Side-chain swaps in an antibody against a VRR-NUC domain protein

The starting design is an antibody Fv whose heavy and light variable domains sit against helices and a short strand of a VRR-NUC domain protein. Every structure and outcome here is a model's prediction, not an experimental result.

Target sequence: MKESYIVKAILKHLKRVPGCFCWKEHGGMYGTAGIPDIIACIGGRFFAFEVKTERGRATKLQEATLRKILAAGGMASVVRSVADVQAVIEDALHRDKDCKGTIHKKEEIPDELDERI

Starting design: VH: EVQLQESGPSLVKPSQTLSLTCSVTGDSITNQGWSWIRKFPGNKLEYMGYISINLLTNYHPSLKSRISITRDTSKNQHYLQLSSVTTEDTATYYCANGPFSYWGEGTLVTVSA VL: DIVLTQSPATLSVTPGDSVSLSCRASQSVALILHWYQQKSHESPRLLIKYASKSVSGIPSRFSGSGSGTDFTLSINSVETEDFGMYFCQQSLETPYTFGGGTKLEIK

A model of the two together, with the target as the first chain:
Amino acid sequence: MKESYIVKAILKHLKRVPGCFCWKEHGGMYGTAGIPDIIACIGGRFFAFEVKTERGRATKLQEATLRKILAAGGMASVVRSVADVQAVIEDALHRDKDCKGTIHKKEEIPDELDERI
Amino acid sequence: EVQLQESGPSLVKPSQTLSLTCSVTGDSITNQGWSWIRKFPGNKLEYMGYISINLLTNYHPSLKSRISITRDTSKNQHYLQLSSVTTEDTATYYCANGPFSYWGEGTLVTVSA
Amino acid sequence: DIVLTQSPATLSVTPGDSVSLSCRASQSVALILHWYQQKSHESPRLLIKYASKSVSGIPSRFSGSGSGTDFTLSINSVETEDFGMYFCQQSLETPYTFGGGTKLEIK
Repeated sequence: MKESYIVKAILKHLKRVPGCFCWKEHGGMYGTAGIPDIIACIGGRFFAFEVKTERGRATKLQEATLRKILAAGGMASVVRSVADVQAVIEDALHRDKDCKGTIHKKEEIPDELDERI
Repeated sequence: EVQLQESGPSLVKPSQTLSLTCSVTGDSITNQGWSWIRKFPGNKLEYMGYISINLLTNYHPSLKSRISITRDTSKNQHYLQLSSVTTEDTATYYCANGPFSYWGEGTLVTVSA
Repeated sequence: DIVLTQSPATLSVTPGDSVSLSCRASQSVALILHWYQQKSHESPRLLIKYASKSVSGIPSRFSGSGSGTDFTLSINSVETEDFGMYFCQQSLETPYTFGGGTKLEIK
């Protein structure tokens, strides 16, 4: 299955998710390197999905960008299906219900993640 | 609060289908997704699969041809089926919620002739 | 699959000691690394999520740190109820995977 078919299926699904605004990123010479394929705001939360086929792997640059998104408090994941995307969304919603702890501080961001922001 | 309890046979013969039930109390199973995890002898934990609120499933690739996770909202239960079992499927089986923050008690299933 | 390697396999300590348990990933899992405790005859219990975030109802003596490939669970002043198995787990991508575990036992 081509990656583009998986991206299309995910976008179709996300448009049906309540409180979701999403789009496909089309990297260009002016954009941030390694931007994930799909960006979504769901219930005020930032989500980024790097889409790969069954055998595909995120590049080193893509993984670094995912780490930066996570360090900034967003949700990011490598996904291969609509089911993967839905699991990430559901995990984020339950994280808020389960957690009463301290918000993660910026000074805990690894130096290598800061290179690209 | 939310409690999970596995039930099913403790002994299954090779080539048969393992069928387990997870009974959920304290919340509706429609409010989140549900997972199955197993623990092999020697303390190795393996994620088996997940069913979302929208009935989308994700399965471990090594199990994809043999596994089915389903649910019944009227009974507030979800189910694991694993076909064509071998002795290597002997493990303690746990149900859990999607993010693995709540786990059932676990049930030992032995696959033996 | 992302392999998580935990070390040491066994830690023998006396109550009151402070310990650190290591989890190393075969490739970066960013911050999406979680820690679980499993005592004898019990189910796993979530201790720390997203490398360092506390979980409601978990004693403050448990803390986590790390990112990328190297993660640590720290237990300050181990108590008798803390003995058991500890597992790390990644959910950056499917299949989600667990580490092989560290057994914390009484010296």

Binder residues carry H: for the heavy chain or L: for the light chain, and target residues have no prefix. Numbering is sequential along each chain, not by an antibody scheme.

The heavy chain lies along one helix, where H:Y50 and the backbones of H:G33 and H:I53 hydrogen-bond to E90, and H:L56 rests on V82 and A83. The light chain's first loop covers R67, L70 and A71 on another helix. In its third loop, L:L92 pairs backbone to backbone with strand residue V78, and L:E93 forms a salt bridge with R80. Each mutant is built from the best design so far, called the incumbent.

Compared with the incumbent, does the mutant with H:G33N, L:S28K and L:L92M have improved predicted binding? No, it declines sharply. Originally H:G33 bonds to E90, L:S28 grazes E63 and R67, and L:L92 holds S77 and V78. The mutant cannot be placed reliably, so its contacts are unknown and no single swap can be blamed.

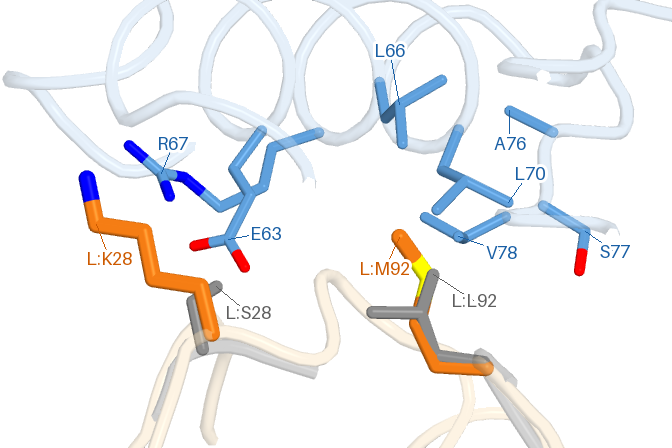
L:L92M and L:S28K are overlaid on the incumbent's pose near E63, R67, S77 and V78, with old side chains gray, new ones orange and target residues blue. These views use one predicted model apiece and draw its polar contacts as dashes; some don't hold up in repeat predictions, and the text doesn't count them.

Does H:S52R give better predicted affinity than the incumbent has? No, far poorer. The serine, in the second heavy loop, sits against Q86, while the arginine mutant has no dependable placement. A long, charged side chain may not fit so close to the helix.

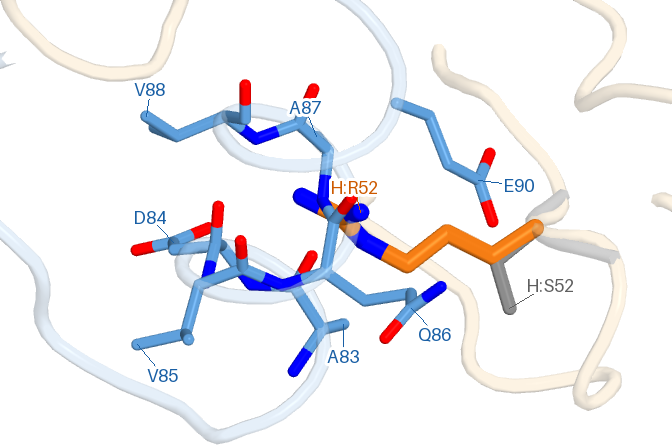
H:S52R is overlaid on the incumbent's pose beside Q86, A87 and E90.

How does the mutant with L:A30V and L:T94I bind compared with the incumbent? It is predicted to bind more tightly, and both swaps carry forward. Alanine touches only R67, whereas valine also reaches L66 and L70, plausibly burying more hydrophobic surface. L:I94 trades threonine's hydrogen bond to D84 for packing against it. Elsewhere, L:S67 gains a hydrogen bond to R67 and L:K49 stops leaning on R95. Neither swap can be credited alone.

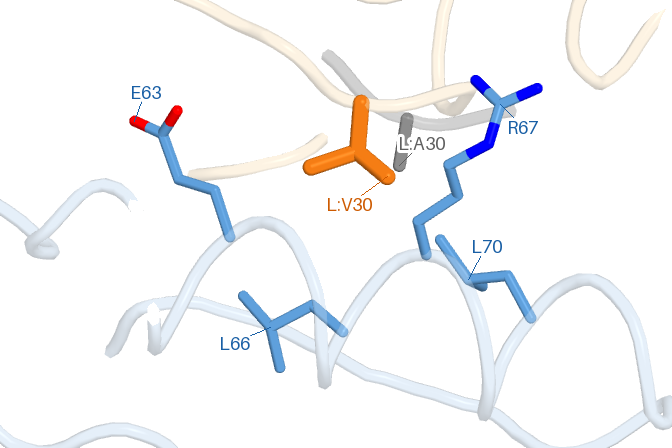
L:A30V is shown with E63, L66, R67 and L70.

Against this new incumbent, does H:L56N improve predicted binding? No, it falls steeply. Leucine in the second heavy loop lies against A83 and Q86, and with asparagine no trustworthy pose emerges. The side chains are similar in size, which suggests that losing the nonpolar surface matters.

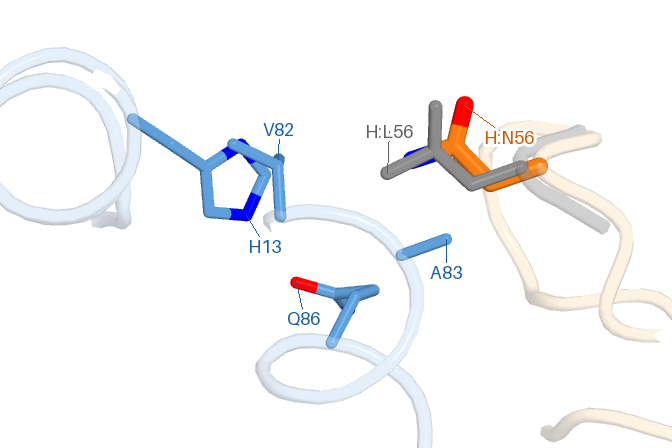
H:L56N is shown with H13, V82, A83 and Q86.

Does H:L56W offer better computed affinity than the incumbent? No, much poorer. Leucine's contacts with A83 and Q86 again give way to an uncertain pose. Tryptophan is hydrophobic but much bulkier, so this site probably selects for size and shape too.

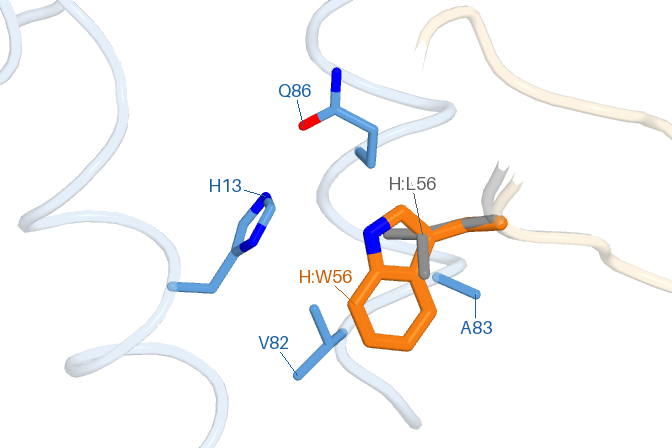
H:L56W appears beside H13, V82, A83 and Q86.

How does the mutant with H:S52V, H:N58G and L:S91T compare with the incumbent? It is expected to bind more weakly. Valine presses on Q86, A87 and E90 where serine now makes only glancing contact, but glycine gives up asparagine's contact with A83 and hydrogen bond to D84. L:T91, like the serine it replaces, hardly meets the target. The binder shifts, and H:Y50 leaves E90 to bond with the backbone of A83 and D84. The new contacts apparently fail to repay those lost.

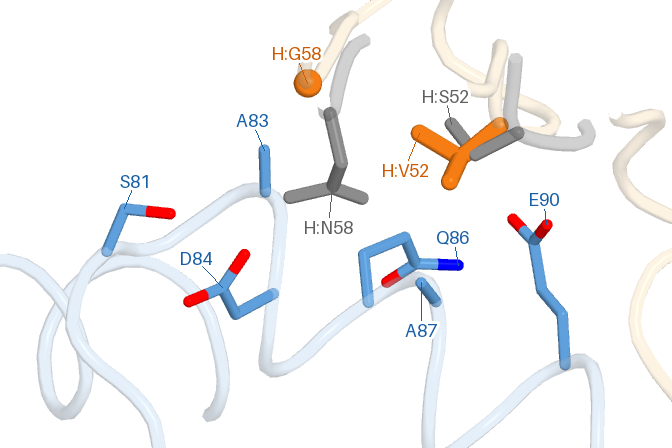
H:S52V and H:N58G are shown with A83, D84, Q86, A87 and E90.

Relative to the incumbent, does L:I32N improve modelled binding? Yes, greatly, and this mutant becomes the incumbent. Asparagine in the first light loop keeps isoleucine's contact with L70 and adds a hydrogen bond to the backbone of A76. L:L31 also settles against R67 and A71, and L:Y96 bonds to D91. The amide probably anchors the loop by satisfying a backbone group on the strand, which isoleucine's side chain cannot do.

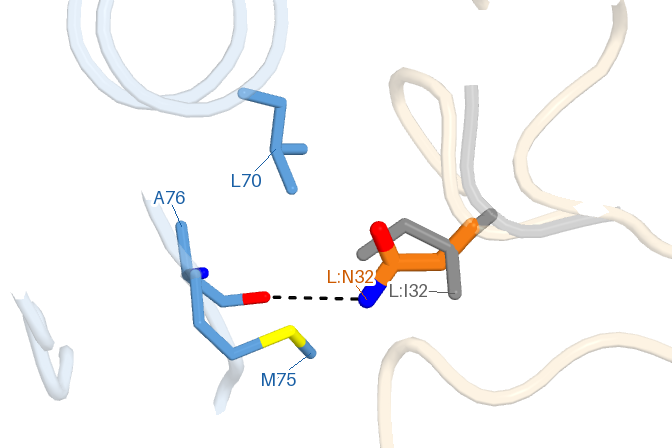
L:I32N is shown with L70, M75 and A76.

Do H:T57N, H:S101V and L:L31V give better predicted affinity than the incumbent has? No, poorer. The shorter L:V31 keeps L70 but no longer reaches R67 or A71. H:V101 rests on R95 but lacks serine's hydrogen bond to D98, while either residue at H:57 merely brushes A83. The lost packing or the lost bond could explain the decline.

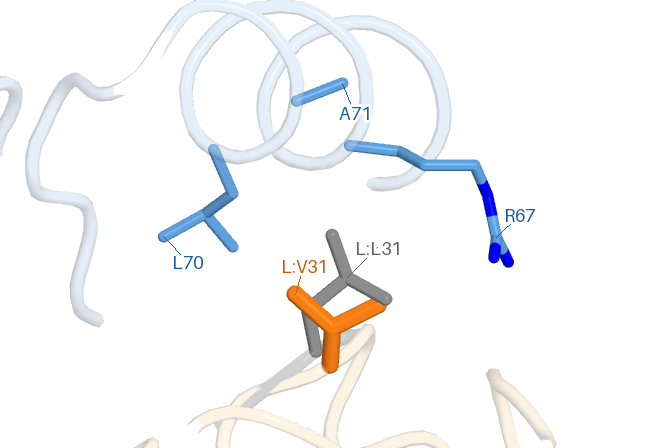
L:L31V appears beside R67, L70 and A71.

How does H:T30A bind compared with the incumbent? It is predicted to bind about equally, so the incumbent stays. Neither residue at this first heavy loop position has a lasting contact with the target. Elsewhere, L:Y96 gains packing against D91, while contacts from H:N31 to H94, L:Q27 to R57 and L:S28 to E63 lapse, with little apparent net effect.

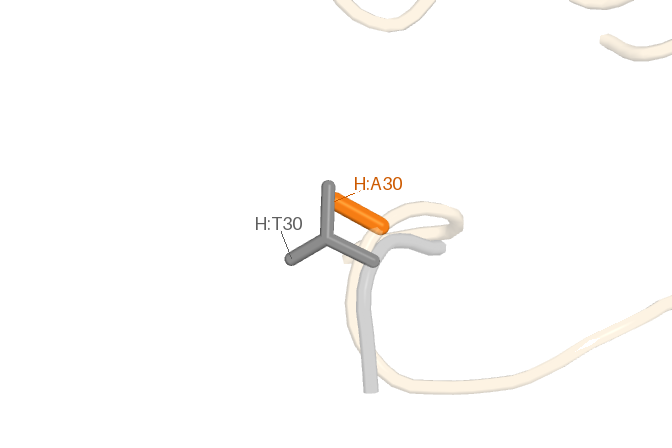
H:T30A is shown with no target residue near enough to draw.

Set against the incumbent, does L:E93W improve predicted binding? No, it drops sharply. Glutamate touches V78 and pairs with the positive charge of R80. Tryptophan spreads over R57, A58 and V78 but cannot form that salt bridge, and L:L31 loses R67 and A71. The charge pair seems worth more than the added surface, though bulk may also hurt.

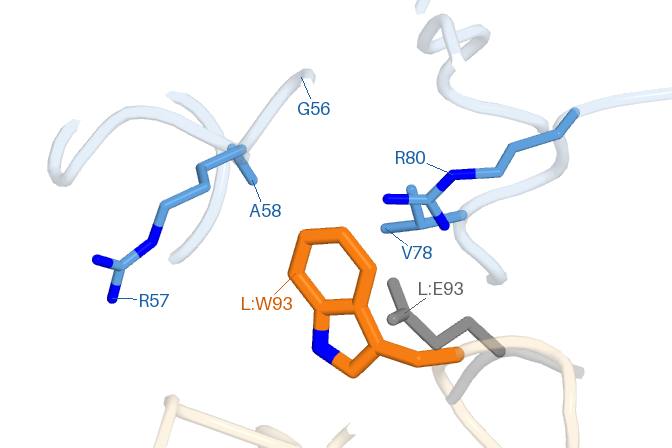
L:E93W is shown with R57, A58, V78 and R80.

Do H:S52Q and L:L31Y yield better computed affinity than the incumbent? No, far poorer. Beforehand, the serine skims Q86 and E90 and the leucine fits against R67, L70 and A71. Afterward, no reliable pose is found. Both replacements are larger, so crowding at either site is possible.

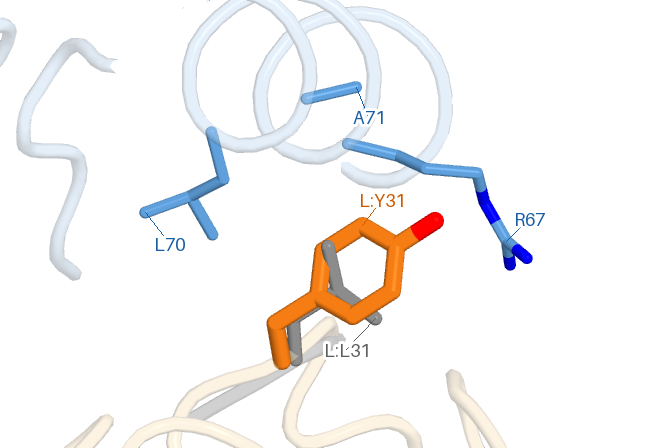
L:L31Y appears beside R67, L70 and A71.

How does the mutant with H:L56I, H:P99N and L:I94T fare against the incumbent? Its predicted binding is weaker. Isoleucine keeps A83 and Q86 but misses V82. In the third heavy loop, asparagine bonds to D91 but loses proline's contact with H94 and its backbone hydrogen bond to R95. L:T94 regains its bond to D84, L:Y50 replaces L:Y96 in bonding to D91, and L:L92 loses its backbone bond to S77. New hydrogen bonds need not help when others break.

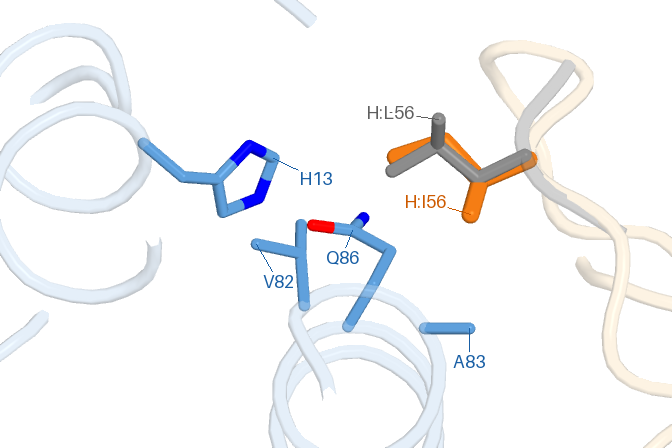
H:L56I is shown with H13, V82, A83 and Q86.

Compared with the incumbent, do H:P99M and L:E93W improve modelled binding? No, it declines greatly. Methionine retains H94 but lacks proline's hold on R95, and tryptophan again exchanges the R80 salt bridge for R57 and A58. Since L:E93W alone causes a large predicted loss, this says little about methionine.

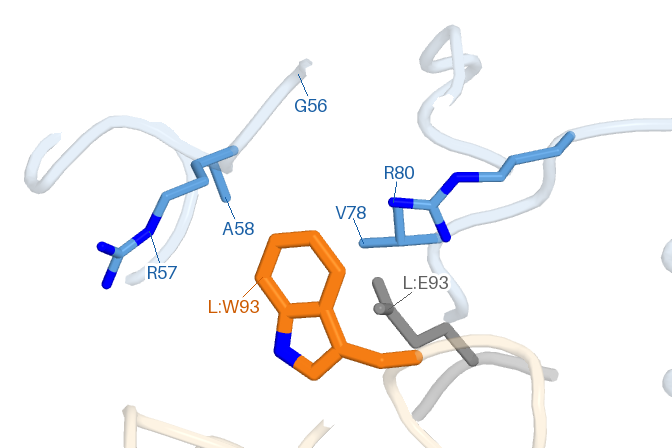
L:E93W appears among G56, R57, A58, V78 and R80.

Do H:N58D, H:P99N and L:I94T give better expected affinity than the incumbent has? No, poorer. Aspartate replaces a hydrogen bond to D84 with a nearby like charge, which probably repels. H:N99 again turns to D91, this time leaving both H94 and R95. L:T94 bonds through its backbone to R80 instead of resting on D84. Any of these changes could contribute.

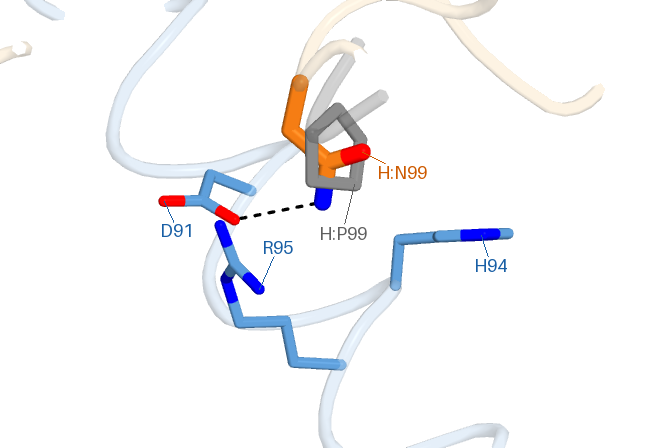
H:P99N is shown with D91, H94 and R95.

How does the mutant with H:N31R, H:Q32H and H:T57L bind relative to the incumbent? It is predicted to bind more tightly, and all three swaps are kept. Arginine lacks the backbone hydrogen bond that H:N31 makes to H94, histidine only grazes H94 where glutamine lay against it, and H:L57 remains marginal to A83. L:Y96 gains packing against D91, but so it does with the neutral H:T30A. The contacts do not explain this gain.

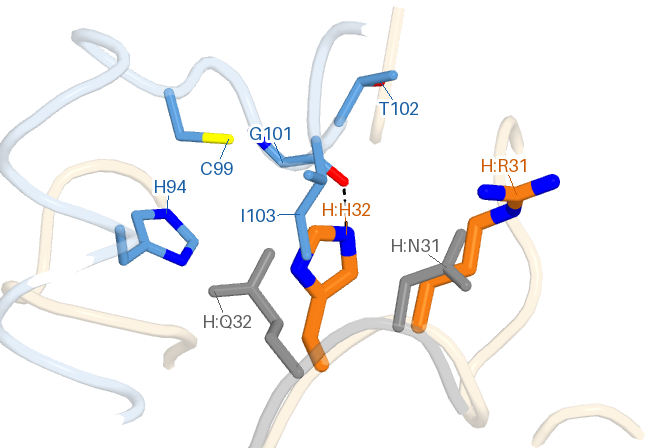
H:Q32H and H:N31R are shown with H94, C99, G101, T102 and I103.

Against this new incumbent, do H:N54D, H:L56Y and L:L92F improve predicted binding? No, it declines. Aspartate loosens asparagine's contact with Q86, and tyrosine keeps V82 and A83 but loses Q86. Phenylalanine preserves the backbone pairing with V78 and reaches L66, yet L:V30 loses L66, hinting that they compete for space. The bond from L:Y96 to D91 also disappears.

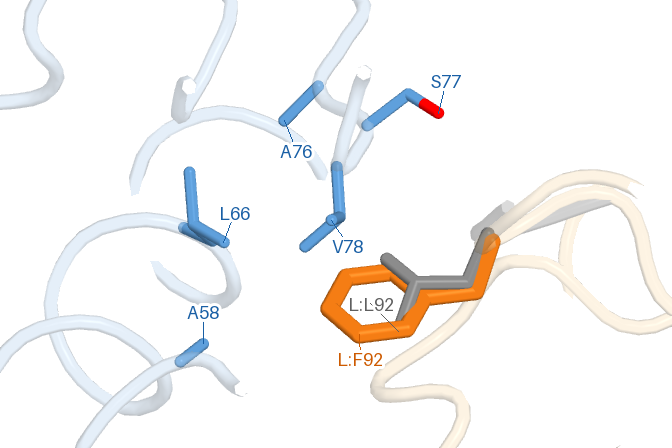
L:L92F appears beside L66, S77 and V78.

Do H:L56E, H:S101T and H:Y102L give better predicted affinity than the incumbent has? No, far poorer. Glutamate keeps A83 and Q86 but loses leucine's contact with V82, and L:Y96 no longer bonds to D91. H:101 and H:102 make little or no contact before or after. Placing a negative charge on a nonpolar patch of an acidic helix is a likely cause, though it is not tested alone.

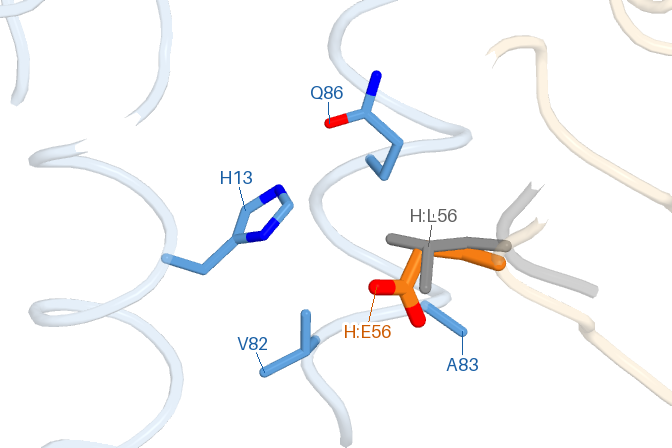
H:L56E is shown with H13, V82, A83 and Q86.

The best design overall carries H:N31R, H:Q32H, H:T57L, L:A30V, L:I32N and L:T94I. It is predicted to bind far better than the start, and its interface is modelled with confidence.

Final design: VH: EVQLQESGPSLVKPSQTLSLTCSVTGDSITRHGWSWIRKFPGNKLEYMGYISINLLLNYHPSLKSRISITRDTSKNQHYLQLSSVTTEDTATYYCANGPFSYWGEGTLVTVSA VL: DIVLTQSPATLSVTPGDSVSLSCRASQSVVLNLHWYQQKSHESPRLLIKYASKSVSGIPSRFSGSGSGTDFTLSINSVETEDFGMYFCQQSLEIPYTFGGGTKLEIK

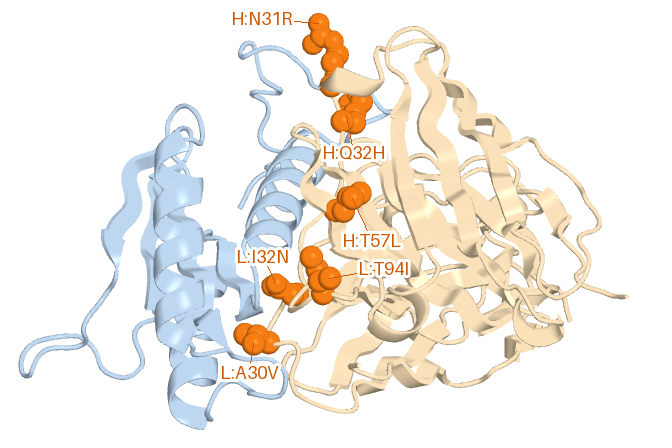
The whole final complex shows the target in pale blue and the binder in pale orange, with side chains that differ from the start as orange spheres.

In the light chain, the predictions favor aliphatic side chains at L:30 and L:31 against the helix around L70, and most clearly asparagine at L:32, bonding to the backbone of A76. They favor keeping L:L92 along the strand and the acidic L:E93 opposite R80. L:I94 against D84 also belongs to the favored set, though it is never changed alone. L:Y96 holds D91, while L:H34, L:Y36, L:K49, L:Y50 and L:Q89 surround R95.

In the heavy chain, the predictions favor keeping H:Y50 and the H:I53 backbone bonded to E90, a small serine at H:52, leucine at H:56 across V82, A83 and Q86, and probably proline at H:99 against H94 and R95. They argue against arginine at H:52, a polar or much bulkier residue at H:56, and trading the R80 salt bridge for aromatic surface. More tentatively, they disfavor new negative charge near the acidic helix that bears D84.